Researcher: The target is a DNA primase/polymerase bifunctional N-terminal domain-containing protein from Pseudonocardiaceae.

Target sequence: MAVATLDDLDQLAGCDPEFGPTAQRCGQYYNDHDFPVALDFPSRCIFLKVGGLVGAITTPTPIGTDVLWRLDTAISGGPVVIDSGRKRWIFLTGSPRSINDDTAVDLLRLGATVHKGGERLALPTPEEEQLGLRQWQRPLDRRSRSASAVARQCH

Starting minibinder: MVKFDAEADHVIVVDENGERYIAFPFLEDGEPRVALYYNGKAYIVPADEFIYLEEDGEILARLKKR

This is the structural model for those sequences.
């Protein structure tokens, strides 16, 4: 008898055209950027699990530009998400140790949150981008991937 | 062998050639499903179409043999 293969999926499963782009994006975050992501189907959100090789800082929207400028002055810039639905910005860092103590204290005094691990932060889906609810202010690029790749190469 | 877990962050679908694809478990109206992007398409697969194994802290999923 034939061994089941993934090419048999057309016979075994339905396709969801509206969900397809979100699942593809989640896979891209995982495959292309090594992000620890999960897909939450009820909310149709992609969540990044903070910790390990990926850190994050969130700020209220009113201070987002000031925080962006301070981080670009203190370290190389990284990916930035504008989360309009939650009225915050999300700054992805390559490692929790990429932020020195003085900068971390300044960020906390400004009202930013430095995420230490275990939190889930929403990343943009294509639908959220279309609706203006969540979008990249500074997209994922080769620099962000290189930071993650450097961490892997230390093995 | 392990059982399907809708609360897992993801599972790794492994094809017959050992190629690995990230997939996402969930419940659709209480029915266990796995979302898989493969060959340009997003499939919603009944969870019982896979068998599940734990290996090195990951949950692997393979299609059941017919």
């Amino acid at each position: 008898m034939a061994v089941a293969t993934l090419d048999d999926l057309d016979q075994l499963a339905g396709c969801d055209p509206e969900f397809g782009p979100t699942a593809q994006r989640c896979g891209q975050y995982y495959n292309d950027h090594d992000f620890p992501v999960a897909l939450d189907f009820p909310s149709r959100c992609i969540f990044l699990k903070v910790g390990g090789l990926v850190g994050a800082i969130t700020t209220p929207t009113p201070i987002g530009t000031d925080v962006l400028w301070r981080l670009d002055t203190a370290i190389s810039g990284g990916p930035v998400v504008i989360d309009s639905g939650r009225k915050r910005w999300i700054f992805l860092t390559g490692s929790p140790r990429s932020i020195n103590d003085d900068t971390a204290v300044d960020l906390l005094r400004l009202g930013a949150t430095v995420h230490k691990g275990g939190e889930r932060l929403a990343l943009p889906t294509p639908e959220e981008e279309q609706l203006g609810l969540r979008q990249w202010q500074r997209p994922l690029d080769r620099r962000s991937r290189s930071a993650s790749a450097v961490a892997r190469q230390c093995h | 062998m392990v059982k399907f877990d809708a609360e897992a962050d993801h599972v790794i679908v492994v094809d017959e050639n050992g190629e690995r694809y990230i997939a996402f478990p969930f419940l659709e109206d209480g029915e266990p499903r796995v979302a898989l992007y493969y060959n340009g398409k997003a499939y919603i697969v009944p969870a019982d179409e896979f068998i599940y194994l734990e290996e090195d802290g990951e949950i692997l999923a393979r299609l059941k043999k017919r």

Modeller: All structures and binding outcomes here are computed predictions, not measurements.

Researcher: What does the first step, Tyr21Ile/Phe24Met in the binder, do?

Modeller: It is predicted to be damaging, so the starting sequence remains the working design. On the binder's second strand, Tyr21 rests against target Leu6, and Phe24 against target Cys26, Val37, Ala38 and Leu39. The variant has no reliable placement. Aromatic rings may cover these nonpolar surfaces better, though neither substitution is isolated.

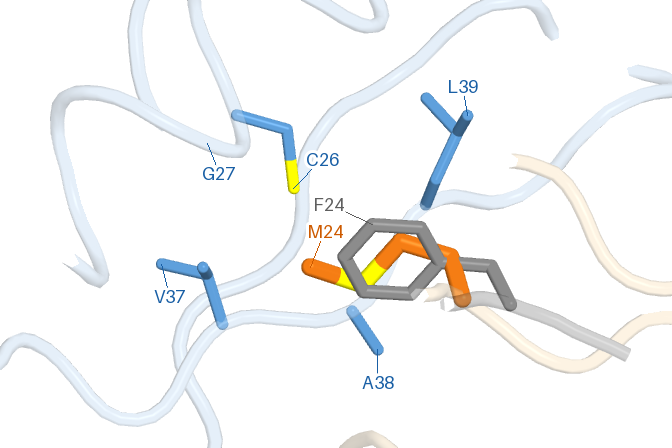
Phe24Met, with the old side chain gray, the new one orange, and target Cys26, Gly27, Val37, Ala38 and Leu39 blue. Here and below, any dashes link polar atoms that lie close in one sampled model; the text counts only contacts that most of the models share.

Researcher: What about Tyr37Phe?

Modeller: This is predicted to be strongly advantageous and enters the working design. On strand three, tyrosine hydrogen-bonds to target Gln24; phenylalanine instead lies against target Gly27, Gln28 and Asn31. Removing the hydroxyl may let the ring settle on the helix where glycine leaves room. Binder Glu49 also gains contact with target Leu12, while binder Lys41 and Tyr43 leave target Cys15.

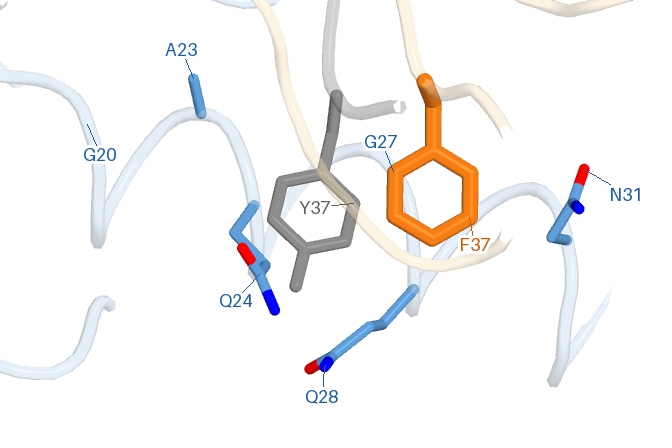
Tyr37Phe beside target Gln24, Gly27, Gln28 and Asn31.

Researcher: And Glu7Asn?

Modeller: It is predicted to be tolerated, with little change, and is not kept. Neither side chain at this loop position holds a contact with the target.

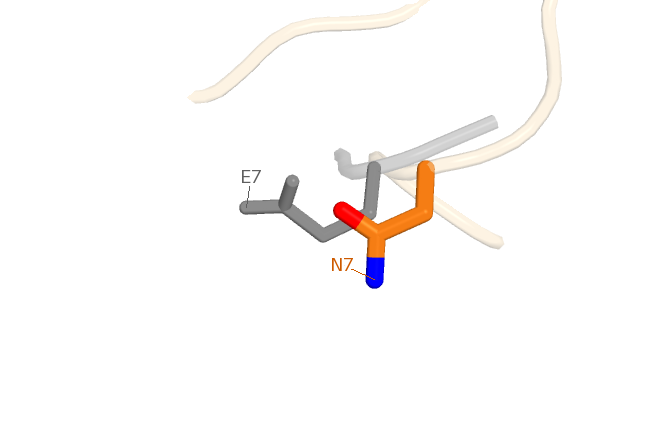
Glu7Asn, with no target residue close enough to draw.

Researcher: How does Arg66Phe fare?

Modeller: The prediction is that it is severely damaging. The binder's terminal arginine only grazes target Ala2, yet the variant has no dependable bound arrangement. So faint a contact does not explain the loss.

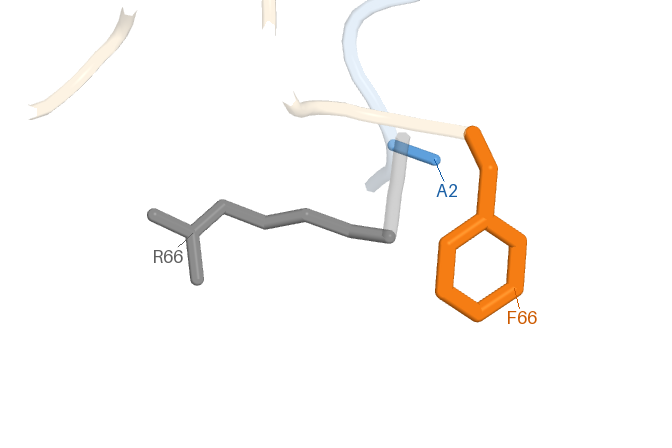
Arg66Phe overlaid on the earlier pose, near target Ala2.

Researcher: What happens with Asp15Glu?

Modeller: It is predicted to be highly damaging. Asp15, on the binder's first strand, sits against target Leu6, and with glutamate the binder's placement becomes uncertain. Since the charge is unchanged, the extra length may be the problem.

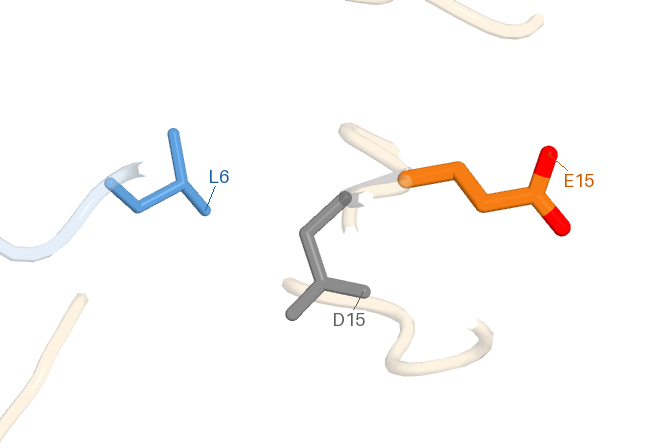
Asp15Glu overlaid on the earlier pose, beside target Leu6.

Researcher: And Phe24Lys?

Modeller: Lysine here is predicted to be severely damaging. The working design's ring contacts target Cys26, Gly27, Val37 and Leu39, while the variant yields no convincing complex. Burying a charge in this nonpolar patch is probably costly.

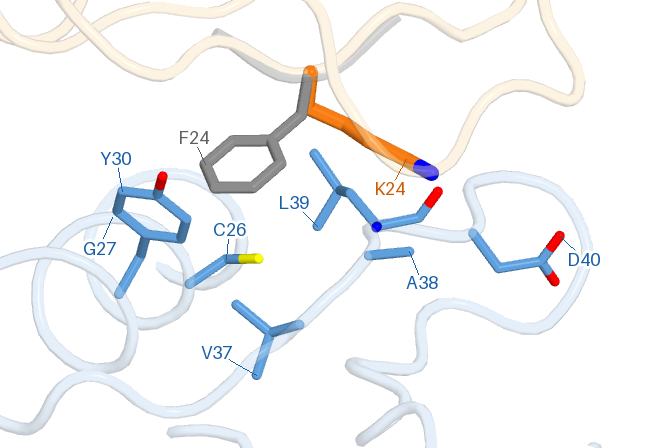
Phe24Lys overlaid on the earlier pose, among target Cys26, Gly27, Tyr30, Val37 and Leu39.

Researcher: What does Ala35Glu do?

Modeller: It is predicted to be very damaging. This strand-three alanine lightly brushes target Ala23 and Leu39, and the variant cannot be placed reliably. A larger, charged side chain may lack both room and water there.

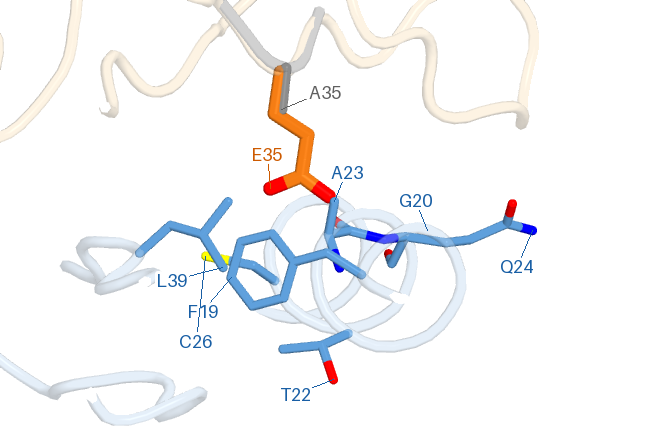
Ala35Glu overlaid on the earlier pose, near target Phe19, Ala23 and Leu39.

Researcher: How about Glu16Phe/Ala42Leu?

Modeller: Together they are predicted to be severely damaging, leaving the binding mode unresolved. The binder's loop residue Glu16 skims target Ala4 and Thr5, while Ala42, on strand four, nestles against target Ala23 and Gln24. Leucine might crowd that helix, but either substitution could be responsible.

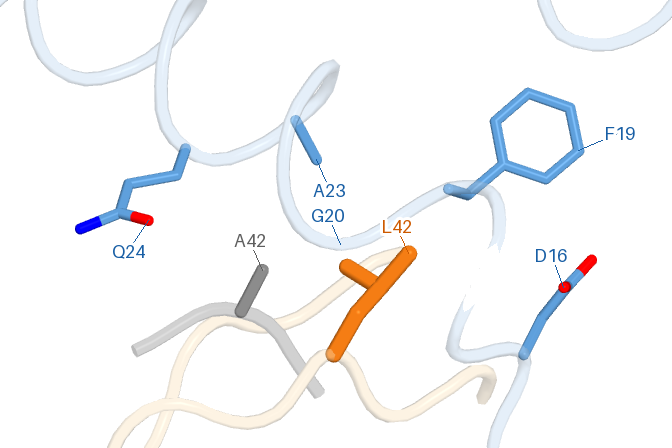
Ala42Leu beside target Phe19, Gly20, Ala23 and Gln24.

Researcher: What comes of Asp15Phe?

Modeller: This step is predicted to be highly damaging. Aspartate's contact with target Leu6 gives way to an uncertain placement, although phenylalanine ordinarily suits leucine. Taken with Asp15Glu, this suggests a need for aspartate's short reach or particular geometry.

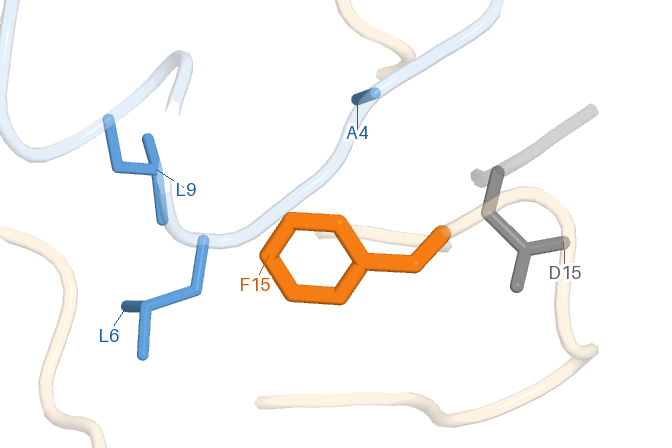
Asp15Phe near target Ala4, Leu6 and Leu9.

Researcher: And Lys64Arg?

Modeller: It is predicted to be strongly damaging. The loop lysine has no persistent target contact, and arginine just reaches target Ala4. Binder Phe37 gains contact with target Gln24, and binder Glu49 loses target Leu12. These small shifts do not readily explain so large an effect.

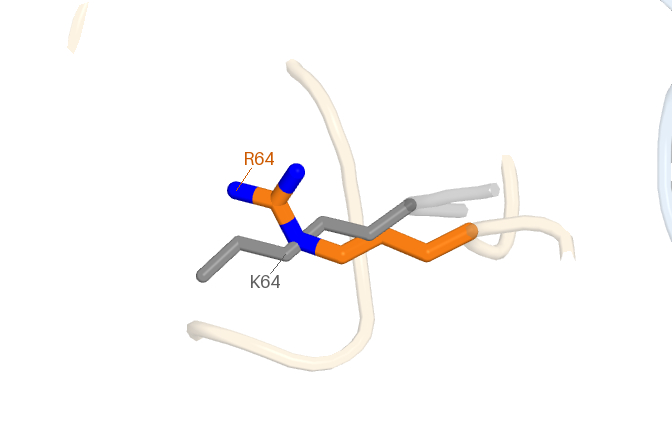
Lys64Arg, with no target residue close enough to draw.

Researcher: What about Tyr38Val/Tyr43Ile?

Modeller: The pair is predicted to be severely damaging. Binder Tyr38, on strand three, covers target Leu6 and Leu9 and hydrogen-bonds to target Asp7; binder Tyr43, on strand four, also meets target Leu9. No trustworthy complex emerges for the variant. Its smaller side chains offer less surface and no hydroxyl, a plausible cause that cannot be assigned to either position alone.

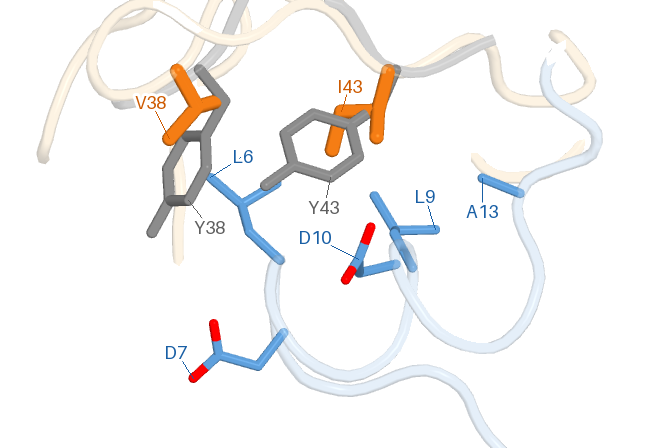
Tyr38Val/Tyr43Ile with target Leu6, Asp7, Leu9, Asp10 and Ala13.

Researcher: How does Ala8Leu turn out?

Modeller: It is predicted to be advantageous and joins Tyr37Phe in the working design. Neither residue in this loop steadily touches the target, and neighbouring binder Asp9 loses its salt bridge to target Arg120. The contacts leave the gain unexplained.

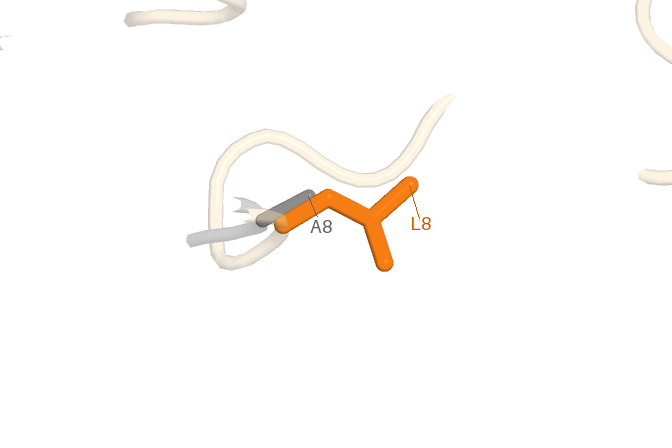
Ala8Leu, with no target residue close enough to draw.

Researcher: And Met1Ser/Val11Ile?

Modeller: These are predicted to be tolerated, making no real difference, and are not carried forward. The binder's N-terminus and its strand-one position 11 lack lasting target contacts before and after, though binder Val45 loses touch with target Leu12.

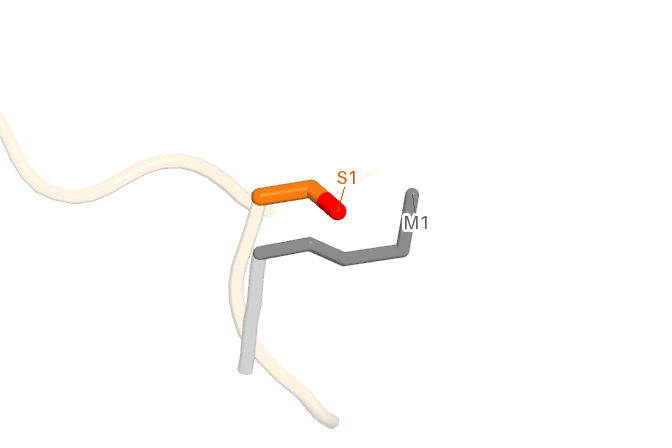
Met1Ser, with no target residue close enough to draw.

Researcher: What does Met1Ser/Glu49Leu give?

Modeller: A combination predicted to be advantageous, so both enter the working design. Binder Ser1 has no steady contact, while loop residue Leu49 meets target Leu12, as glutamate does. Binder Phe26 gains target Leu39, and binder Gly40 and Ala42 form backbone hydrogen bonds to target Gln24. A nonpolar partner plausibly suits target Leu12 better, but no step isolates Glu49Leu.

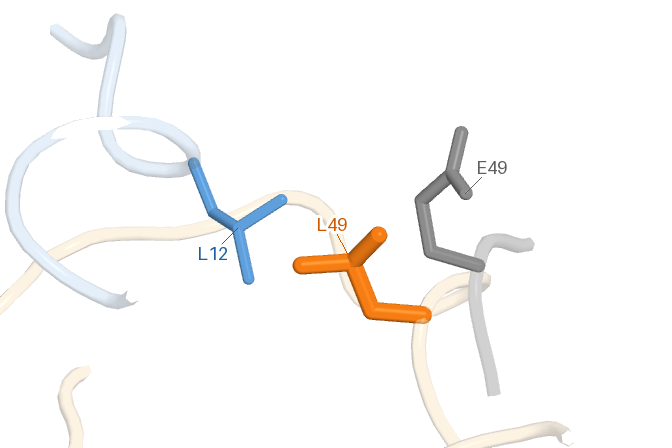
Glu49Leu beside target Leu12.

Researcher: What about Leu63Val?

Modeller: It is predicted to be damaging. On strand six, leucine lies against target Thr5 and Leu6, whereas valine meets target Ala4 and Leu6. The shorter side chain may fit this loop less snugly.

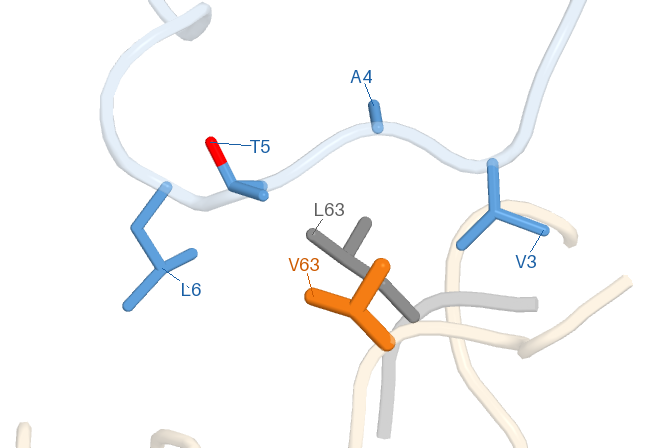
Leu63Val with target Val3, Ala4, Thr5 and Leu6.

Researcher: And Glu28Thr?

Modeller: Threonine is predicted to be tolerated, essentially neutral, and is not adopted. Both side chains at this strand-two position contact target Phe41. Removing the negative charge near target Asp16 brings no evident benefit, suggesting that repulsion matters little.

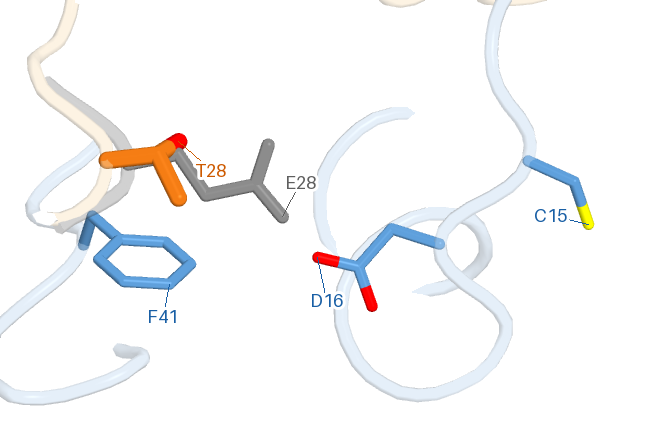
Glu28Thr near target Cys15, Asp16 and Phe41.

Researcher: How does Ile22Leu/Phe37Glu fare?

Modeller: It is predicted to be severely damaging, and the binder shifts. Its strand-two Leu22 keeps isoleucine's contact with target Tyr30 and adds target Cys26. Glutamate gives up the ring's contacts with target Gly27, Gln28 and Asn31, merely grazing target Gly20 and Ala23. Binder Phe24 loses target Gly27, Tyr30 and Val37, although contacts form elsewhere with target Phe19 and Asp7. Losing the ring may drive this, but the substitutions are not separated.

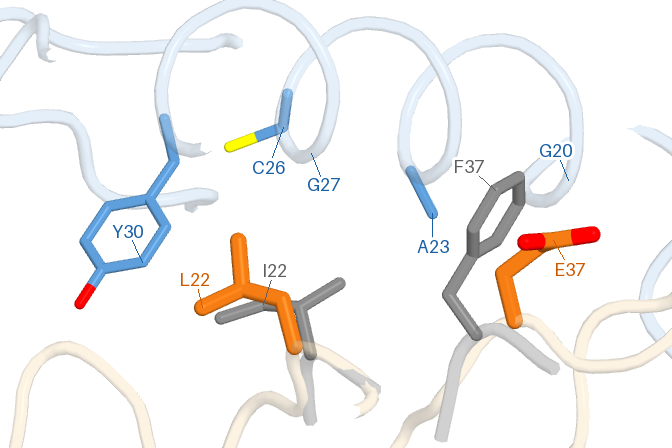
Ile22Leu/Phe37Glu, with the old binder overlaid on the new pose, near target Gly20, Ala23, Cys26, Gly27 and Tyr30.

Researcher: Which design is best overall?

Modeller: The one carrying Met1Ser/Ala8Leu/Tyr37Phe/Glu49Leu, a set predicted to be strongly advantageous over the start, with a confidently modelled interface.

Final sequence: SVKFDAELDHVIVVDENGERYIAFPFLEDGEPRVALFYNGKAYIVPADLFIYLEEDGEILARLKKR

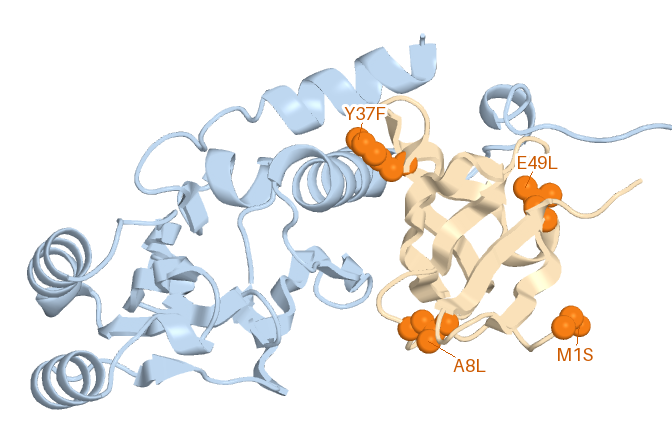
The final complex, with the target pale blue, the binder pale orange, and side chains differing from the start as orange spheres.

Researcher: What does this target want from a binder?

Modeller: The predictions favor strands presenting a broad aromatic and nonpolar face. Binder Phe24 covers the patch around target Cys26, Val37 and Leu39, binder Phe26 meets target Phe19, Leu39 and Phe41, and binder Phe37 lies over target Gly27. The binder's Tyr38 and Tyr43 gather around target Leu9, with its Leu49 on target Leu12 and its Leu63 on target Leu6. Polar links supplement this: binder Tyr38 to target Asp7, binder Asp9 to target Lys49, and the binder backbone to target Gln24.

They also favor keeping binder Asp15 and Ala35, and possibly Ala42, small. They disfavor charge at binder positions 24 and 35, and probably 37, a hydroxyl on ring 37, shortening Leu63, and trading Tyr38 and Tyr43 together for smaller aliphatic residues. Binder Leu8, Lys64 and Arg66 are preferred over the alternatives tried, for reasons the contacts do not reveal.